Client: The target is a DNA nickase from Amycolatopsis.

Target sequence: MAAPTRTDLITVITDDHRDVERVFAELESEPGAGDRKDVVDHVIAELVRHSVAEEQLVYRAAREHLDDGDEIADHEIEKHAETEKLMKRLERESPGEPEYEELLGKLIADVRRHIRDEETGLLPRLREACSAGELDQLGERVLAAKKVAPSPRRRI

Starting minibinder: MSRRRRRRRRRAFRYLERLYAEVMWLLLKIMRAARRNGSPDEDIDQPYQFIMALLAEEVEEVQRQ

All structures and binding outcomes here are computed predictions, not measurements.

The first design edits the binder from W to H at position 25 and R to Y at position 32. What happens?

Consultant: W25 lies against target V48, E84, M87, K88 and E91, while R32 forms salt bridges with target E55 and E84. Predicted binding is essentially unchanged, so the starting design remains the current lead. Histidine keeps the same neighbours, and tyrosine hydrogen-bonds to target E78, perhaps offsetting the lost bridges.

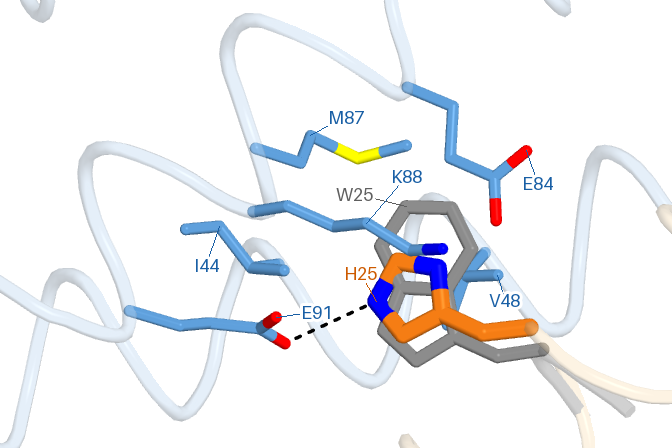
W to H at position 25, with the old side chain gray, the new one orange, and target residues including V48, E84 and E91 blue. Only one of the repeated predictions is pictured each time, with dashes for its possible hydrogen bonds; only those that persist from model to model count as bonds in the text.

Client: What about R to T at position 18 and L to F at position 28?

Consultant: R18 grazes target E91, and L28 nestles against target S51, V52 and E55. This design is predicted to bind more weakly. Threonine makes no lasting contact. The ring also reaches target V48 and E84, but packing elsewhere is lost, so its bulk may shift the helix.

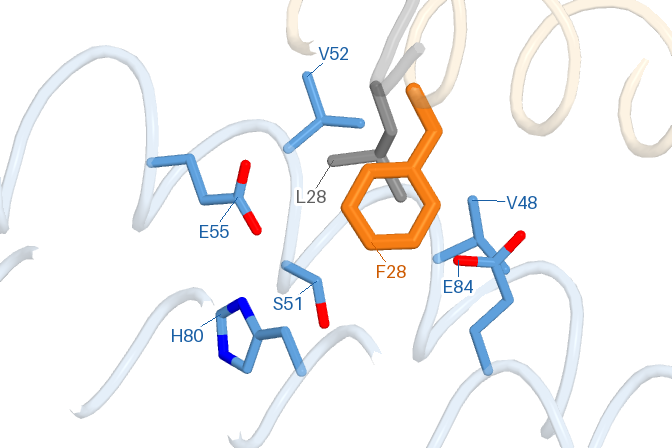
L to F at position 28, near target S51, V52 and E55.

Client: And E to S at position 22 with D to W at position 41?

Consultant: E22 sits near the like-charged target E91, and binder D41 pairs with target R60. Predicted binding is reduced. Serine leaves the interface and tryptophan rests on R60 without a salt bridge, so any relief from repulsion seems outweighed.

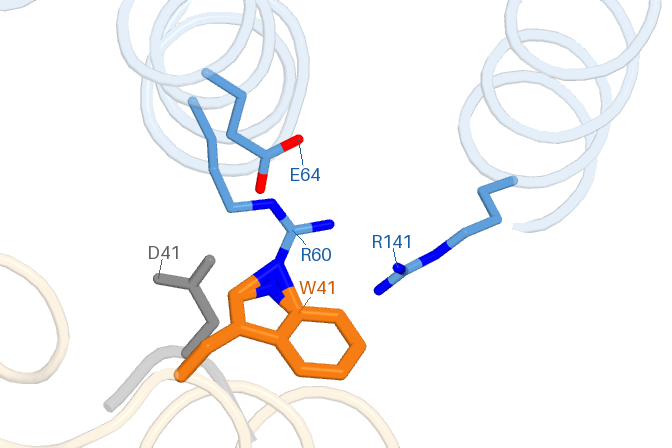
D to W at position 41, beside target R60, E64 and R141.

Client: How do E to S at position 17 and R to M at position 18 fare?

Consultant: E17 touches target A45 and hydrogen-bonds to target H42, while R18 is peripheral. The pair is predicted to impair binding. Serine only brushes target P150 and methionine finds no partner, so lost packing may be responsible.

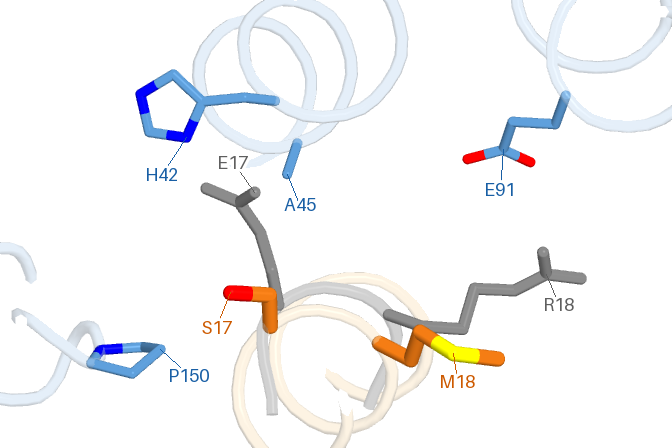
E to S at position 17 and R to M at position 18, with target H42, A45, E91 and P150.

Client: What of E to T at position 17 with R to H at position 32?

Consultant: E17 contacts target H42 and A45, and R32 bridges target E55 and E84. Predicted binding stays about level. Threonine sits against target D41 and H42, and histidine hydrogen-bonds to E55, apparently adequate replacements.

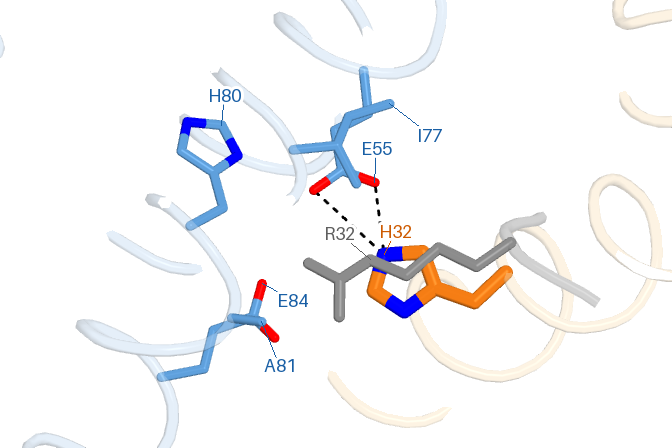
R to H at position 32, near target E55, I77 and E84.

Client: Next is D to G at position 41 and Y to H at position 48.

Consultant: These second-helix residues touch target R60 and Q56, respectively. The edits are predicted to weaken binding. Both new residues hydrogen-bond to those partners, glycine through its backbone, but the salt bridge goes, as does binder D45's bond to Q56. Glycine may also loosen the helix.

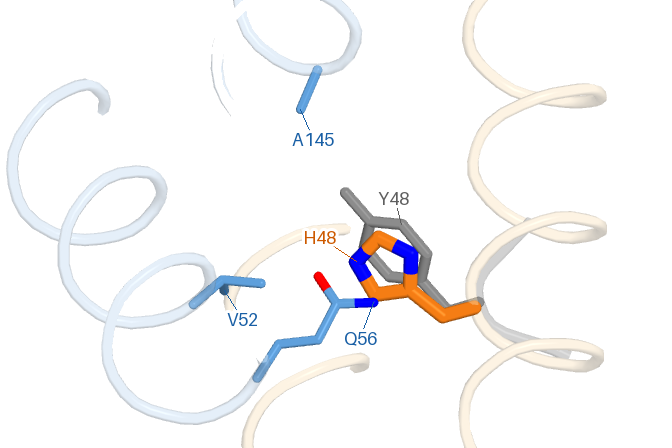
Y to H at position 48, beside target V52, Q56 and A145.

Client: And R to K at position 18 with D to A at position 41?

Consultant: R18 hardly reaches target E91, while binder D41 bridges target R60. There is little change in predicted binding. Lysine makes no stable contact and alanine still touches R60, suggesting that this salt bridge is dispensable.

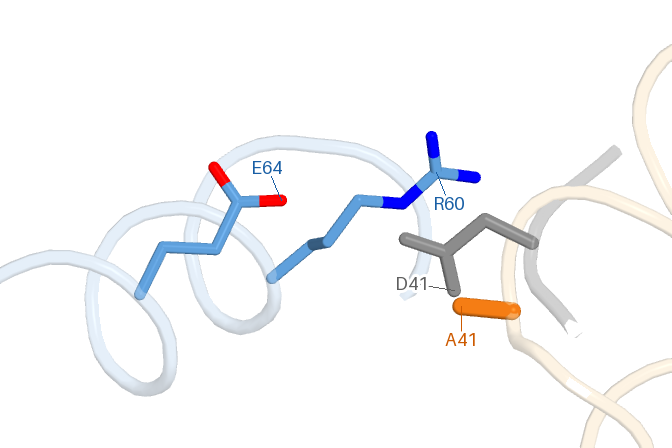
D to A at position 41, with target R60 and E64.

Client: What about R to L at position 32 and R to H at position 35?

Consultant: R32 pairs with target E55 and E84, while R35 lies near the positive target R60 and R63. Predicted binding is sharply reduced. No reliable bound arrangement emerges, so contacts cannot explain the loss or assign it to either edit.

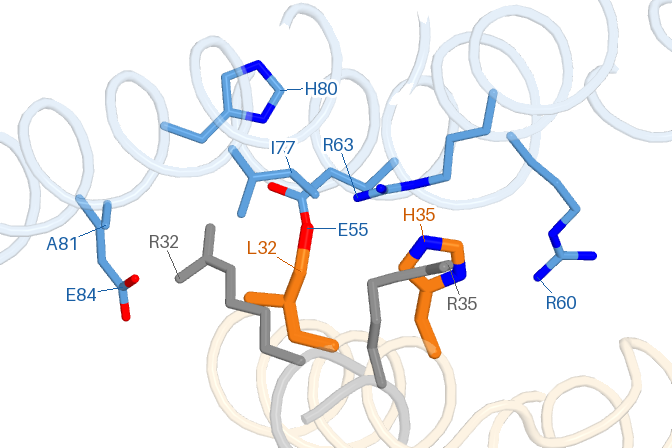
R to L at position 32 and R to H at position 35, with target E55, R60, R63 and E84.

Client: How about A to N at position 12 and W to Y at position 25?

Consultant: A12 has no regular partner, and W25 spans target V48, E84, M87, K88 and E91. This design is predicted to bind more tightly and becomes the current lead, carrying both edits forward. Asparagine stays off the interface. Tyrosine loses M87 but keeps the hydrogen bond to E91, and binder E22 gains a salt bridge to K88. The smaller ring may fit better, though its effect is not isolated.

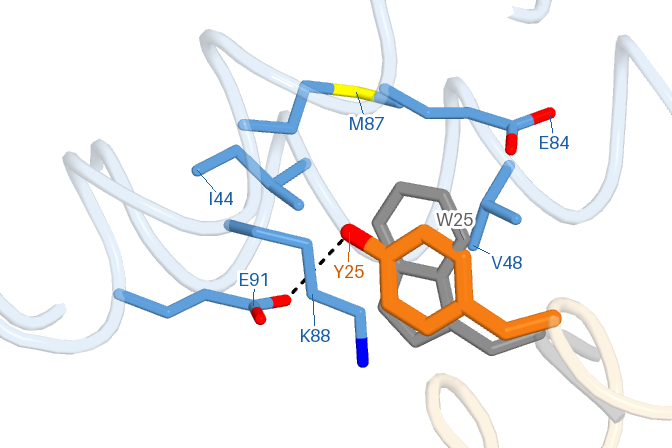
W to Y at position 25, among target V48, E84, K88 and E91.

Client: What follows from Y to H at position 20 and Q to R at position 63?

Consultant: Y20 lies across target R49, V148, A149 and P150, and Q63 hydrogen-bonds to the backbone of target S151. Predicted binding is about the same. Arginine merely skims that loop, but histidine retains all but V148, which may suffice.

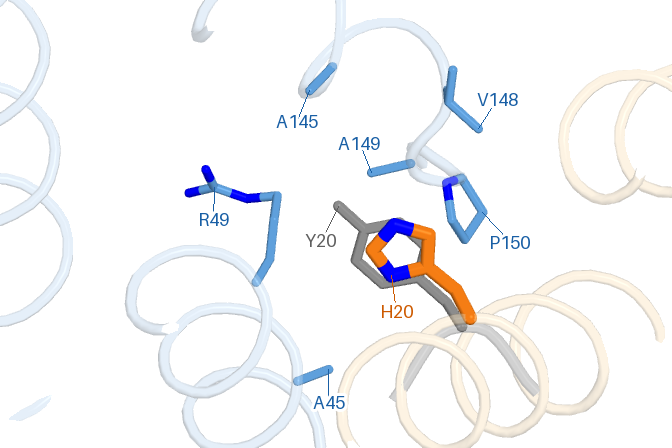
Y to H at position 20, near target R49, V148 and P150.

Client: And E to A at position 17 with D to E at position 45?

Consultant: E17 bonds to target H42, and D45 bridges target R60 and R141. Predicted binding holds steady. Alanine makes little contact and glutamate keeps only R141, but binder F13 now meets H42, possibly compensating.

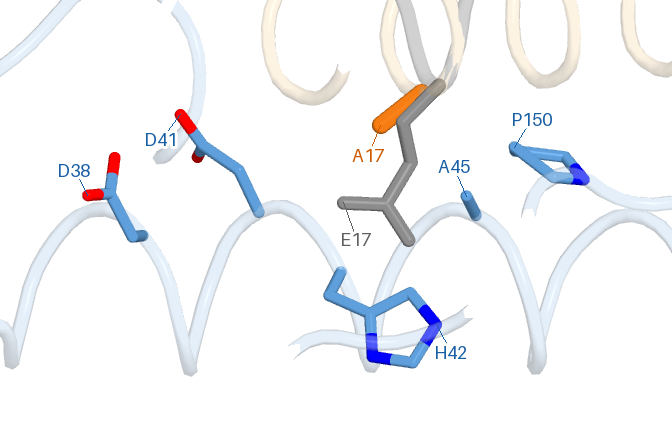
E to A at position 17, beside target H42, A45 and P150.

Client: What about L to Y at position 16 and L to T at position 28?

Consultant: L16 rests on target P150, and L28 on target S51, V52 and E55. The design is predicted to bind much more weakly. Tyrosine keeps P150 and bonds to the backbone of target V148, but threonine scarcely reaches the target. Lost hydrophobic packing there is the likelier cause.

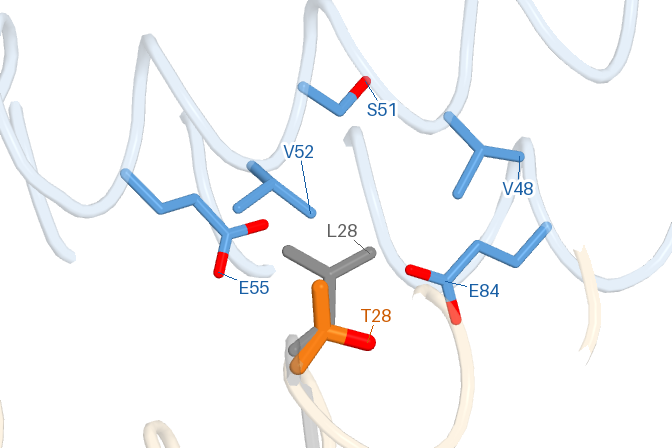
L to T at position 28, with target S51, V52 and E55.

Client: How do E to V at position 17 and Y to V at position 48 fare?

Consultant: E17 meets target H42 and A45, and Y48 leans on target Q56. Together the edits are predicted to strengthen binding, and both pass into the current lead. Binder V17 fits against target D41 and H42, while binder V48 nearly loses Q56. Binder F13, R14 and Y20 gain packing, so the first helix may seat better, though either edit could contribute.

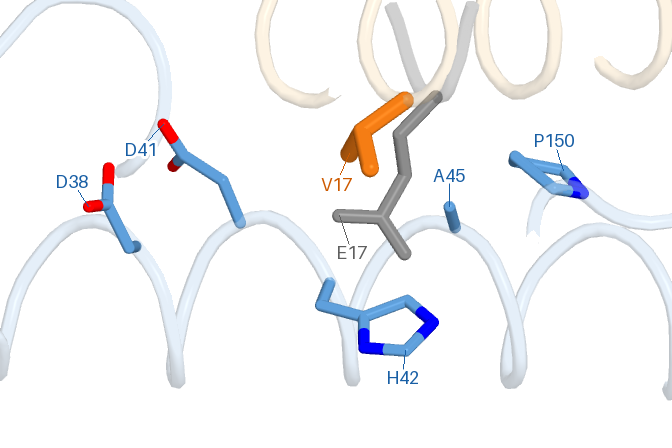
E to V at position 17, near target D38, D41 and H42.

Client: Then V to T at position 17 and D to L at position 41?

Consultant: V17 touches target D41 and H42, while the binder's own D41 pairs with target R60. Predicted binding is reduced. Both replacements keep their neighbours, but the salt bridge disappears and binder Y20 leaves target A45. Since alanine is tolerated at position 41, the bridge alone is an unlikely explanation.

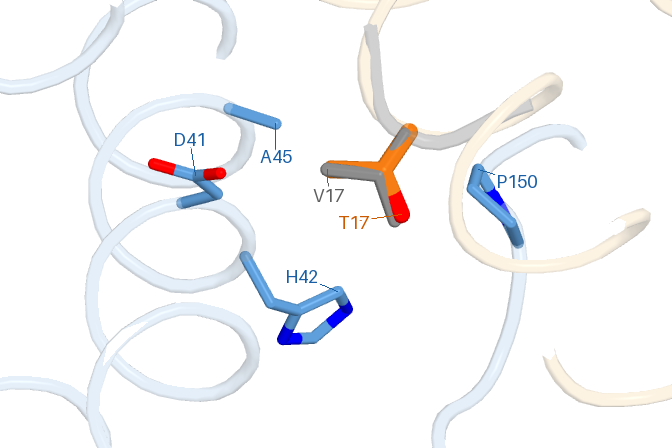
V to T at position 17, beside target D41, H42 and A45.

Client: What of Y to R at position 25 with D to Y at position 41?

Consultant: Y25 contacts target V48, E84, K88 and E91, and binder D41 bridges target R60. This pair is predicted to impair binding. Arginine gains a salt bridge to E91 but loses E84, while tyrosine simply rests on R60. Position 25 may prefer a ring, or position 41 may tolerate bulk poorly.

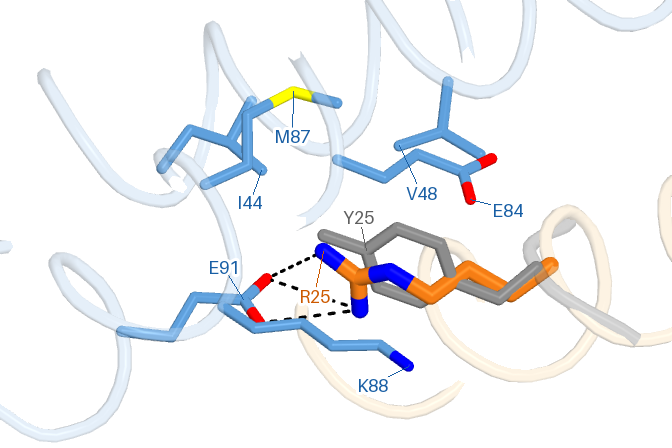
Y to R at position 25, among target V48, E84, K88 and E91.

Client: And F to H at position 13 with R to N at position 64?

Consultant: F13 covers target H42 and P150 through P152, and R64 makes a backbone hydrogen bond with target R154. Predicted binding is comparable. Asparagine loses contact, but histidine bonds to the backbone of target S151 and touches target R153, plausibly an even trade.

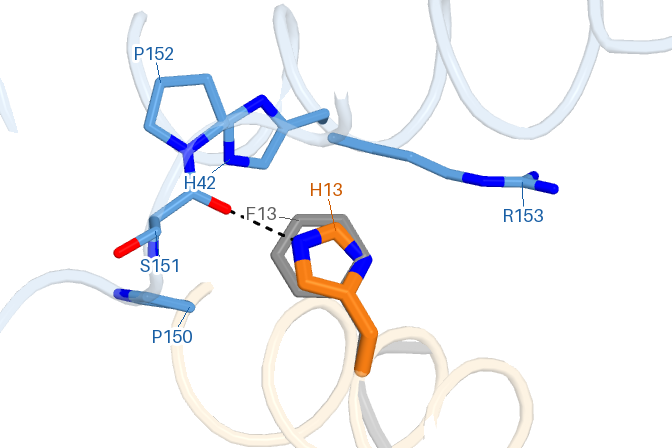
F to H at position 13, with target H42, S151 and R153.

Client: What about R to Y at position 35 and Q to D at position 63?

Consultant: In the current lead, R35 hydrogen-bonds to the backbone of target E55, and Q63 to target S151 and R154. The edits are predicted to weaken binding greatly. Neither replacement holds a contact, which suggests that anchors at both ends of the interface are lost.

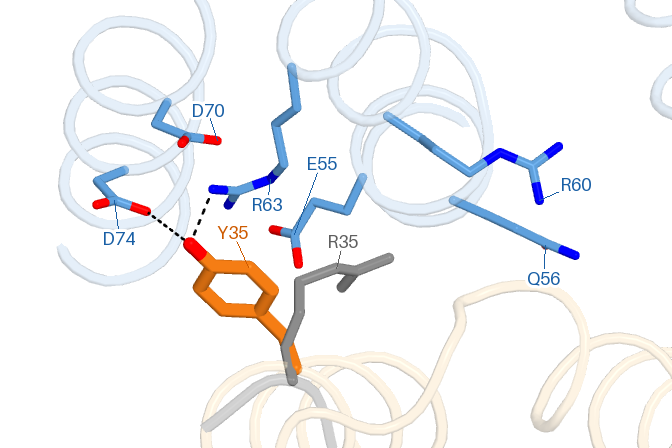
R to Y at position 35, near target E55, R60 and R63.

Client: How about L to H at position 16 and M to S at position 31?

Consultant: L16 touches target P150, and M31 covers target V52 and Q56. This design is predicted to bind more weakly. Histidine keeps P150 and bonds to the backbone of target V148, but serine only grazes target E55 and Q56, probably being too short to replace methionine.

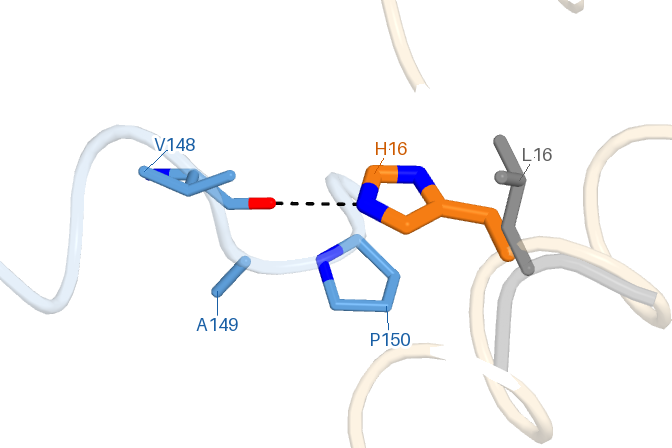
L to H at position 16, beside target V148, A149 and P150.

Client: And A to G at position 56 with E to L at position 60?

Consultant: A56 sits on target V148, and E60 has no consistent partner. Predicted binding is effectively unchanged. Glycine makes only faint contact and leucine stays unengaged, so both positions seem secondary.

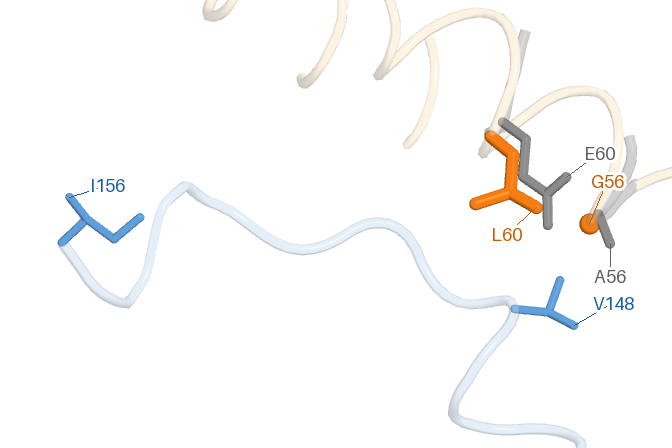
A to G at position 56 and E to L at position 60, with target V148 and I156.

Client: Which design is best overall?

Consultant: The current lead, which has a confidently modelled interface and is predicted to bind more tightly than the start. It carries A to N at position 12, E to V at position 17, W to Y at position 25 and Y to V at position 48.

Final sequence: MSRRRRRRRRRNFRYLVRLYAEVMYLLLKIMRAARRNGSPDEDIDQPVQFIMALLAEEVEEVQRQ

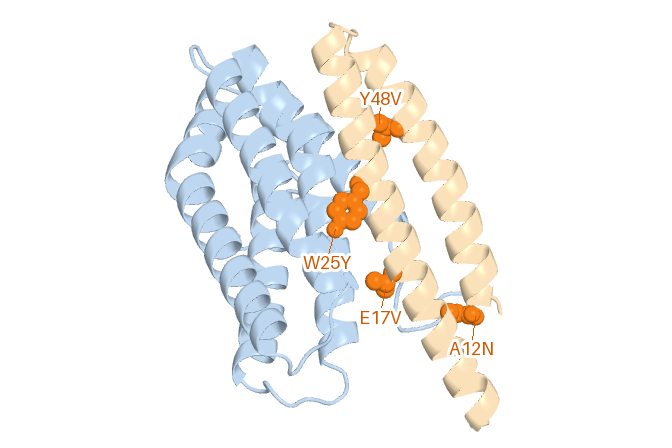
The final complex, with the target pale blue, the binder pale orange and side chains that differ from the start as orange spheres.

Client: So what does this target want from a binder?

Consultant: The edits come in pairs, so single-position preferences are inferences. The predictions favor a hydrophobic first-helix face, with binder M24, L28 and M31 around target V52. They favor valine at position 17, against target H42, and a hydrogen-bonding ring, preferably tyrosine, at position 25, facing target E91. Rings at positions 13 and 20 meet the target loop around P150, and histidine is tolerated at either.

Among polar contacts, they favor keeping binder R35, a hydrogen-bond donor at position 32 and an acid at position 45, facing target R141. Aspartate or alanine suits position 41. They disfavor phenylalanine or threonine at position 28, serine at position 17 or 31, arginine at position 25, glycine or bulky residues at position 41, and possibly aspartate at position 63. In these models, an added hydrogen bond at the edge does not appear to make up for lost central packing.